An isoleucine, one of the few greasy side chains on a helix crowded with lysine and arginine, marks the site on the target, the small ribosomal subunit protein bS20 from Myxococcia. The binder is a helical miniprotein of 88 residues. Every structure and binding outcome here comes from computation, and none has been measured.

Target sequence: MANHKSALKRIRQSARRQKHNQHIRSGMRSDIKRFRQSLEAGDSSAASEHFATAERAIRRASSKGLIPKRRADRSVGRLAKSLNALGAAGS

Starting binder: SEEEEEERDRRDERDFEEVERLIDELEEAIDRVERNGPSDEEAWRSLIRIARRAREMMDNPETAQPIFQLLAAVATVVAALLREAAAA

Modelled complex:
């Protein structure tokens, strides 16, 4: 029966890890959404600030293995392009 | 859609809470088996209920790993109980 207690500990650890990973993904999606909302509002200052936050969230998710590095790079690139387009339209 | 993502997040949170409840119930069942042996009907009912609940939750990929581990642990406990019952 001692093996069963060790299994319970591993299951608890696995559940905590999966919950933490889901929290990171959900936070990343929220940060990207907030950035996109600032783009739609045309608020260049807010968009620059939210871009930095969204990039940090994407990079964190990548460093934890939740998204591939290549996908993270593409996602950040797309957001940066959108930010630059806002700046160009405003000038 | 945003509403679909929010509902999925709420479902995932409820499922993680249910995983924790199932782990606690399994621990109690193991404790009963250690005290009372394979004749403890309440431990057997708990093991069956845990397996049934875990099976119902297998379609959520976010909790799939701990759910699969729960099912494996239940199977291991059941196998040990059957061996003890056969030896008695």
């Amino acid at each position: 029966m001692a093996n069963h207690k060790s299994a319970l500990k591993r299951i608890r650890q696995s559940a905590r890890r999966q919950k933490h990973n889901q929290h990171i993904r959900s936070g990343m999606r929220s940060d990207i959404k907030r950035f996109r909302q600032s783009l739609e509002a045309g608020d260049s200052s807010a968009a620059s600030e939210h871009f930095a936050t969204a990039e940090r969230a994407i990079r964190r998710a990548s460093s934890k293995g939740l998204i591939p590095k290549r996908r993270a790079d593409r996602s950040v690139g797309r957001l940066a392009k959108s930010l630059n387009a806002l700046g160009a339209a405003g000038s | 859609s945003e509403e679909e993502e929010e509902e999925r997040d709420r479902r995932d949170e409820r499922d993680f809470e249910e995983v924790e409840r199932l782990i606690d119930e399994l621990e109690e069942a193991i404790d009963r088996v250690e005290r009372n042996g394979p004749s403890d009907e309440e431990a057997w009912r708990s093991l069956i209920r845990i397996a049934r609940r875990a099976r119902e939750m297998m379609d959520n990929p976010e909790t799939a790993q701990p759910i699969f581990q729960l099912l494996a642990a239940v199977a291991t406990v059941v196998a040990a109980l059957l061996r003890e019952a056969a030896a008695a």

The binder starts with its first and third helices against the target's N-terminal helix. All mutations are in the binder, and each variant is compared with the parent, the best design up to that point.

## Variant 1

Q: Do Phe16→Trp, Asp24→Asn and Glu27→Val do anything to binding at all?

A: Yes, they are predicted to weaken it. Binder Asp24 and Glu27 form salt bridges to target Arg12, and Glu27 also to target Lys5; their neutral replacements cannot. The binder settles differently, with Trp16 against target Gln22 and Arg25, where Phe16 lay along Gln18, Lys19 and Gln22. Lost charge or the larger ring could be responsible.

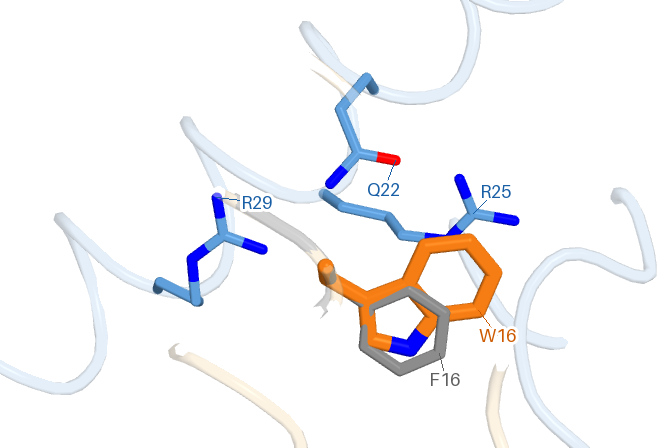
Phe16→Trp near target Gln22, Arg25 and Arg29, with the parent laid onto the new pose; in close-ups the old side chain is gray, the new one orange and the target's residues blue. These views use one predicted model apiece and draw its polar contacts as dashes; the text follows the consensus of the predictions, so the two can differ.

## Variant 2

Q: If you tried Asp24→Glu, Asp31→Asn and Pro66→Glu, what would you anticipate?

A: A large decline in predicted binding. Binder Glu24 only grazes target Arg12, and Asn31 trades a salt bridge with target Lys5 for a hydrogen bond. Glu66 adds a hydrogen bond to target Ser14, but binder Gln65 and Gln69 lose theirs. These shifts do not clearly explain so steep a fall.

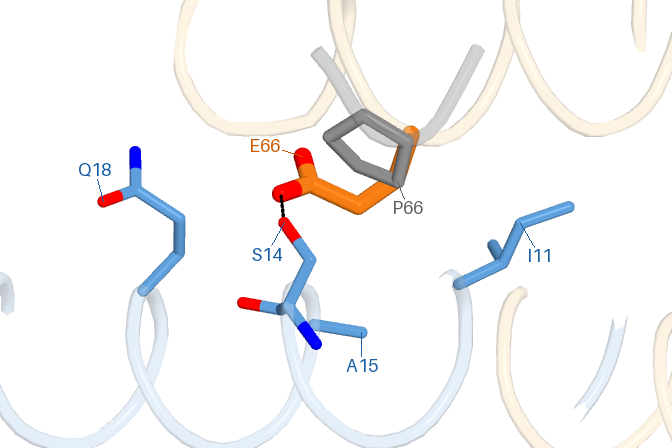
Pro66→Glu beside target Ile11, Ser14, Ala15 and Gln18.

## Variant 3

Q: With Asp9→Tyr and Ile23→Arg, is binding increased, decreased or unchanged?

A: Sharply decreased, by prediction, and the binder cannot be placed reliably. In the parent, Asp9 hydrogen-bonds to target Gln22 and Ser26 and pairs with Arg29, while binder Ile23 rests against target Ile11 and Arg12. Tyrosine removes a complementary charge, and arginine probably suits a greasy spot beside another arginine poorly.

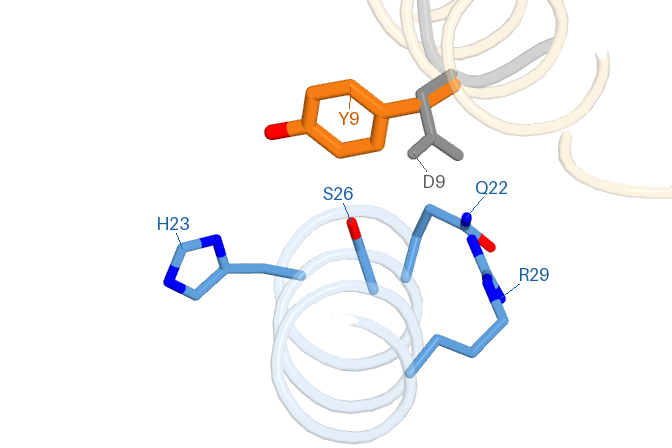
Asp9→Tyr laid onto the parent's pose, near target Gln22, His23, Ser26 and Arg29.

## Variant 4

Q: Can you tell me whether Glu27→Ala and Asp31→Leu damage the interface?

A: Yes, predicted binding suffers badly, and no trustworthy arrangement emerges. Both binder acids pair with target Lys5 in the parent, and Glu27 also reaches target Arg12 and Leu8. Removing both at once may leave that lysine without a partner.

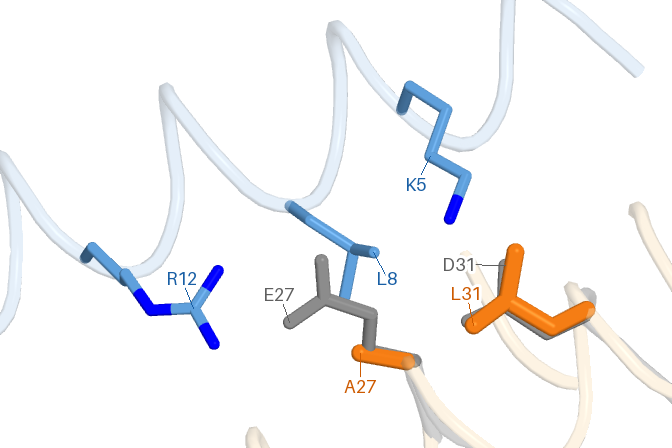
Glu27→Ala and Asp31→Leu laid onto the parent's pose, near target Lys5, Leu8 and Arg12.

## Variant 5

Q: Do Asp24→Gln and Val77→Leu affect binding at all?

A: Not really, the prediction is neutral. Binder Gln24 gives up the salt bridge to target Arg12, while the longer Leu77 keeps target His4 and also reaches Met1. Either the bridge is dispensable or the added packing offsets its loss. The parent is kept.

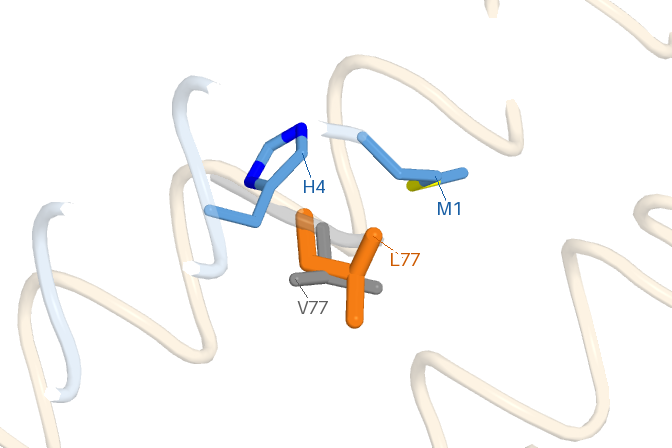
Val77→Leu beside target Met1 and His4.

## Variant 6

Q: What would you expect from Ile30→Phe and Leu70→Trp?

A: A large predicted decline, with no dependable placement of the binder. In the parent, Ile30 fits against target His4 and Leu8, and binder Leu70 against target Ile11. Both replacements remain hydrophobic, so the likelier trouble is that rigid, bulky rings crowd the helices.

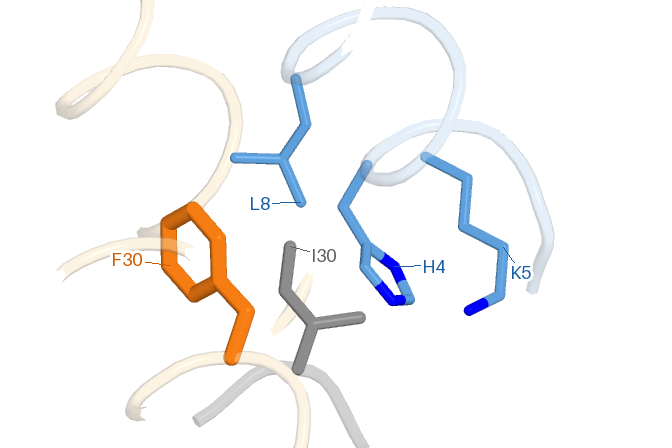
Ile30→Phe with target His4, Lys5 and Leu8.

## Variant 7

Q: How would you classify Phe16→Tyr, Glu27→Gly and Gln65→Gly: binding increased, decreased or unchanged?

A: About unchanged in the prediction, so the parent stays. Binder Gly65 loses the hydrogen bond to target Gln18, but the Tyr16 hydroxyl can supply one. Gly27 forfeits its salt bridges, while binder Glu20 picks up target Arg12 and Arg16. Neighbours seem able to cover for lost contacts.

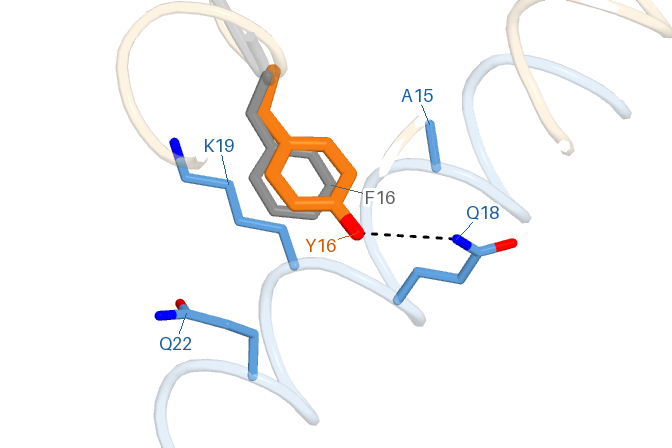
Phe16→Tyr beside target Ala15, Gln18, Lys19 and Gln22.

## Variant 8

Q: Do Ile23→Trp, Leu26→Ile and Ile30→Phe harm the interface?

A: Yes, modelled binding suffers heavily. The binder shifts along the target helix: Trp23 meets target Ser14, Ala15 and Gln18 instead of Ile11 and Arg12, and Phe30 moves onto target Leu8, Ile11 and Arg12. Binder Ile26 loses target Leu8. The rings plausibly do not fit the original arrangement.

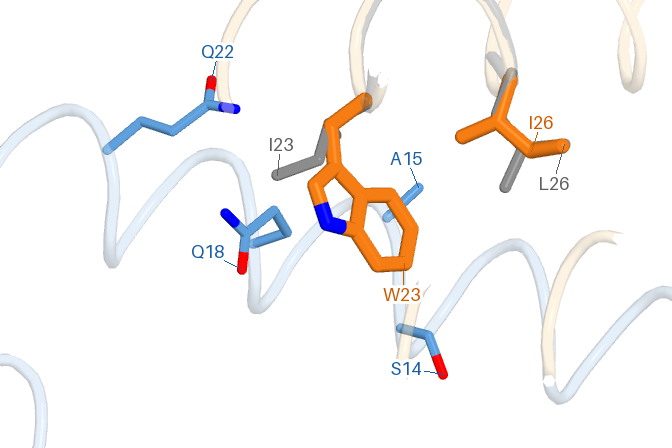
Ile23→Trp and Leu26→Ile with target Ser14, Ala15, Gln18 and Gln22, the parent laid onto the new pose.

## Variant 9

Q: Do Asp9→Leu and Glu27→Lys make any difference to binding?

A: Yes, they weaken it in the model. Binder Leu9 touches target Ser26 but cannot hydrogen-bond or pair with Arg29. Lys27 still leans on target Leu8, yet brings positive charge where glutamate bridged target Lys5 and Arg12. Binder Glu20 gains salt bridges, apparently not enough to compensate.

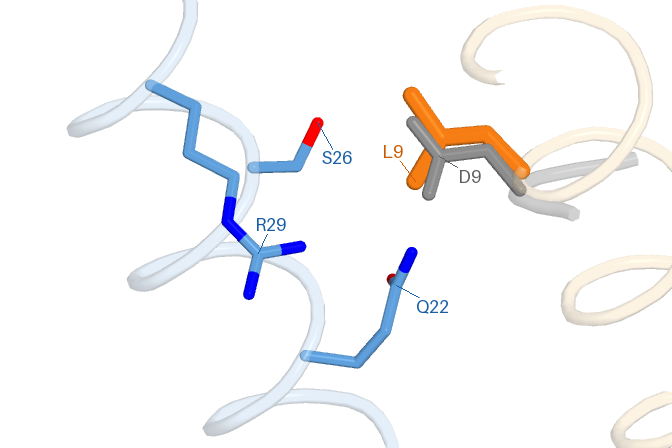
Asp9→Leu beside target Gln22, Ser26 and Arg29.

## Variant 10

Q: If you tried Asp9→Glu and Leu26→Ile, what outcome would you anticipate?

A: Essentially no change in predicted binding, and the parent is retained. Binder Glu9 keeps the hydrogen bond to target Ser26 while losing Gln22 and Arg29, and Ile26 still meets target Leu8. Preserving each position's chemical character may be enough, perhaps helped by new bridges from binder Glu20.

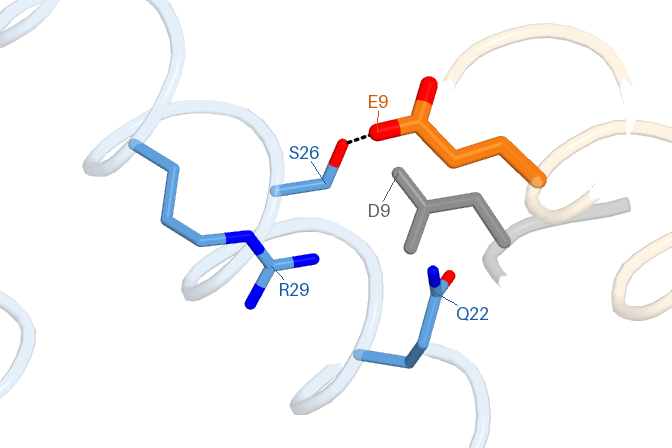
Asp9→Glu beside target Gln22, Ser26 and Arg29.

## Variant 11

Q: Is binding increased, decreased or unchanged by Asp31→Lys and Phe68→Lys?

A: Increased, according to the prediction. Binder Lys31 abandons the salt bridge to target Lys5, and binder Glu34 takes it over, while Ile23 gains contact with target Leu8. Neither new lysine holds steadily to the target, so the benefit is presumably indirect and cannot be assigned to either. This variant becomes the parent.

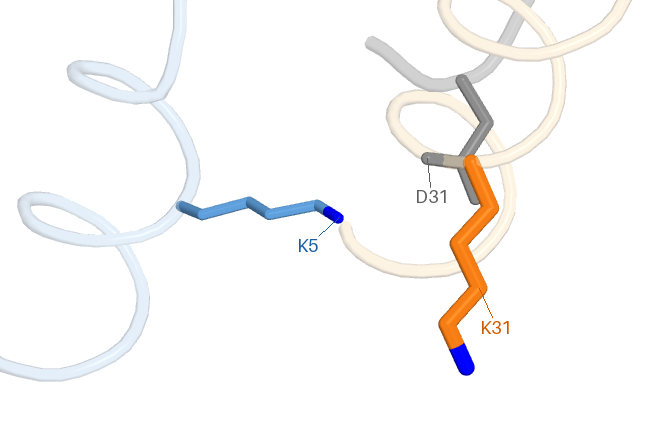
Asp31→Lys near target Lys5.

## Variant 12

Q: Can you tell me whether Phe16→Tyr, Glu17→Asp and Lys31→Asn damage the interface?

A: No, predicted binding holds. Binder Tyr16 adds a hydrogen bond to target Gln18, Asp17 pairs with target Lys19, which Glu17 only brushed, and Asn31 hydrogen-bonds to target Lys5. The contacts do not explain why these additions bring no gain. The parent stays.

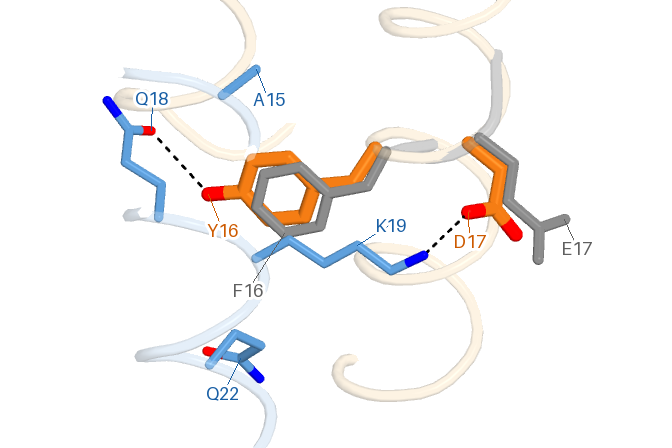
Phe16→Tyr and Glu17→Asp beside target Ala15, Gln18, Lys19 and Gln22.

## Variant 13

Q: Do Glu27→Tyr and Glu84→Tyr do anything to binding?

A: Yes, they are predicted to weaken it. Binder Tyr27 lies against target Lys5 and Leu8 without the salt bridge to Arg12. Tyr84 touches target Met1, giving up glutamate's hydrogen bond to His4. On so basic a target, ring contacts may be a poor exchange for two acids.

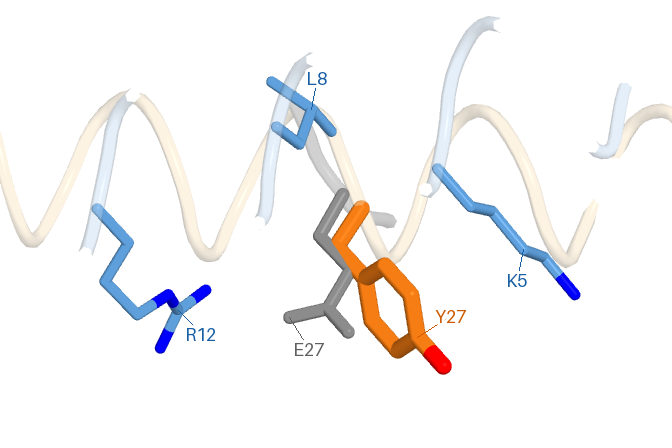
Glu27→Tyr beside target Lys5, Leu8 and Arg12.

## Variant 14

Q: What would you anticipate from Glu5→Gln, Phe16→Tyr and Glu17→Asp?

A: An improvement in predicted binding. Binder Gln5 settles against target Arg29, which Glu5 scarcely reached. Tyr16 keeps the ring's contacts and hydrogen-bonds to target Gln18, and Asp17 pairs with target Lys19. Those last two mutations were neutral alongside Lys31→Asn, so Gln5, keeping Lys31, or the combination may matter. All three carry forward into the new parent.

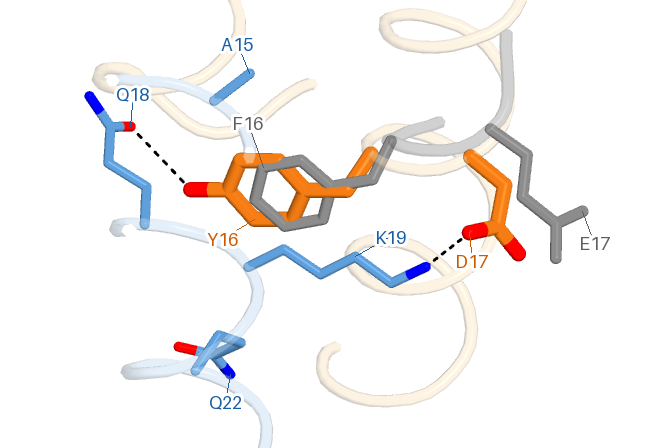
Phe16→Tyr and Glu17→Asp with target Ala15, Gln18, Lys19 and Gln22.

## Variant 15

Q: Classify the effect of Ala79→Gly, Ala80→Ser and Ala85→Met: increased, decreased or unchanged?

A: Predicted binding is roughly unchanged, and the parent stands. Binder positions 79 and 85 stay clear of the target. Ser80 gains a hydrogen bond to target His4 as binder Glu84 loses its packing there, which looks like an even trade.

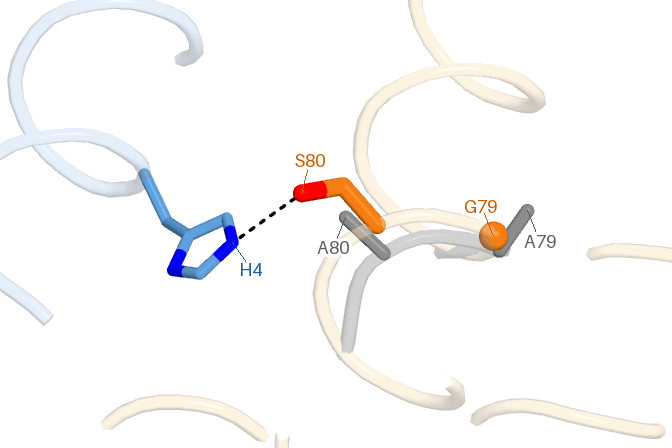
Ala80→Ser and Ala79→Gly near target His4.

## Variant 16

Q: Do Glu20→Phe, Glu34→Gln and Pro66→Glu hurt the interface?

A: No, modelled binding holds, though nothing is carried forward. Binder Phe20 exchanges salt bridges with target Arg12 and Arg16 for contact with Ala15 and Arg16. Gln34 holds target Lys5 by a hydrogen bond instead of a charge pair, and Glu66 hardly reaches the target. Substitute contacts seem to suffice here.

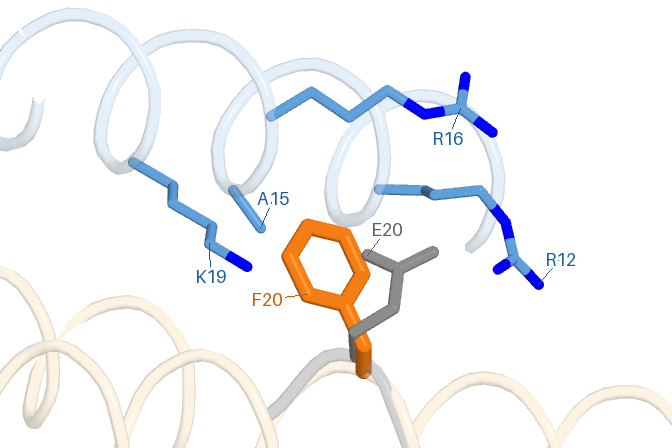
Glu20→Phe beside target Arg12, Ala15, Arg16 and Lys19.

## Variant 17

Q: Do Asp9→Arg, Tyr16→Phe and Ala73→Pro change binding at all?

A: Yes, the prediction is weaker binding. Binder Arg9 loses the links to target Gln22 and Arg29 and may repel the latter. Phe16 drops the hydrogen bond to target Gln18. Pro73 still touches target Ile11, but proline can distort a helix. Any of these could contribute.

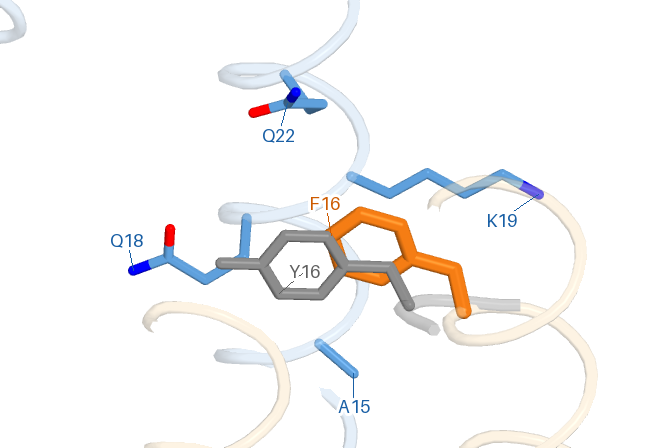
Tyr16→Phe beside target Ala15, Gln18, Lys19 and Gln22.

## Variant 18

Q: If you tried Asp12→Phe, Ile23→Met and Pro66→Gln, what would you expect?

A: Essentially no predicted change, so the parent stays. Flexible Met23 preserves the binder's contacts with target Leu8, Ile11 and Arg12 and adds a backbone hydrogen bond to Arg12. Binder Phe12 and Gln66 both gain contact with target Gln18, but Tyr16 loses its hydrogen bond there, possibly cancelling the gains.

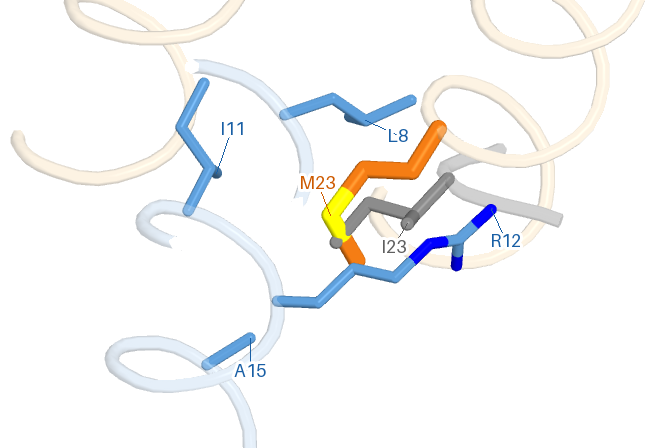
Ile23→Met beside target Leu8, Ile11, Arg12 and Ala15.

## What the target wants

The best design overall is variant 14, which carries Glu5→Gln, Phe16→Tyr, Glu17→Asp, Asp31→Lys and Phe68→Lys. It is predicted to bind better than the start, with a confidently modelled interface.

Final binder: SEEEQEERDRRDERDYDEVERLIDELEEAIKRVERNGPSDEEAWRSLIRIARRAREMMDNPETAQPIKQLLAAVATVVAALLREAAAA

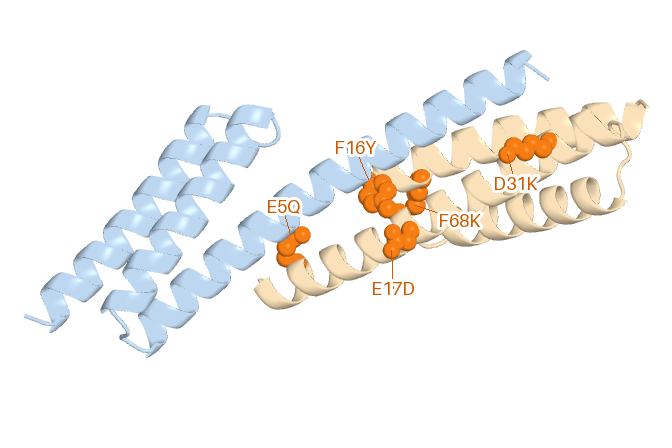
The final complex, with the target pale blue, the binder pale orange and the side chains that differ from the start as orange spheres.

The predictions favor aliphatic side chains at binder positions 23, 26 and 30, covering the target's stretch from Met1 to Arg12, especially Leu8 and Ile11. Binder Leu70, Ala73 and Leu81 add packing from the third helix. At position 16 they favor a modest ring, with tyrosine able to hydrogen-bond to target Gln18.

Around this core, they favor acids facing the target's positive charges: binder Glu6 for target Lys33, Asp9 for Arg29, Asp17 for Lys19, Glu20, Asp24 and Glu27 for Arg12, and Glu34 for Lys5. Binder Glu84 hydrogen-bonds to target His4. Individual bridges can be spared when other contacts step in, and both improved variants actually removed an acid, so placement appears to matter more than total charge.

Since mutations came in groups, the cautions are inferences. The predictions disfavor large rings at binder positions 23 and 30, positive charge at 9, 23 or 27, losing the acid at 9, and making both 27 and 31 nonpolar.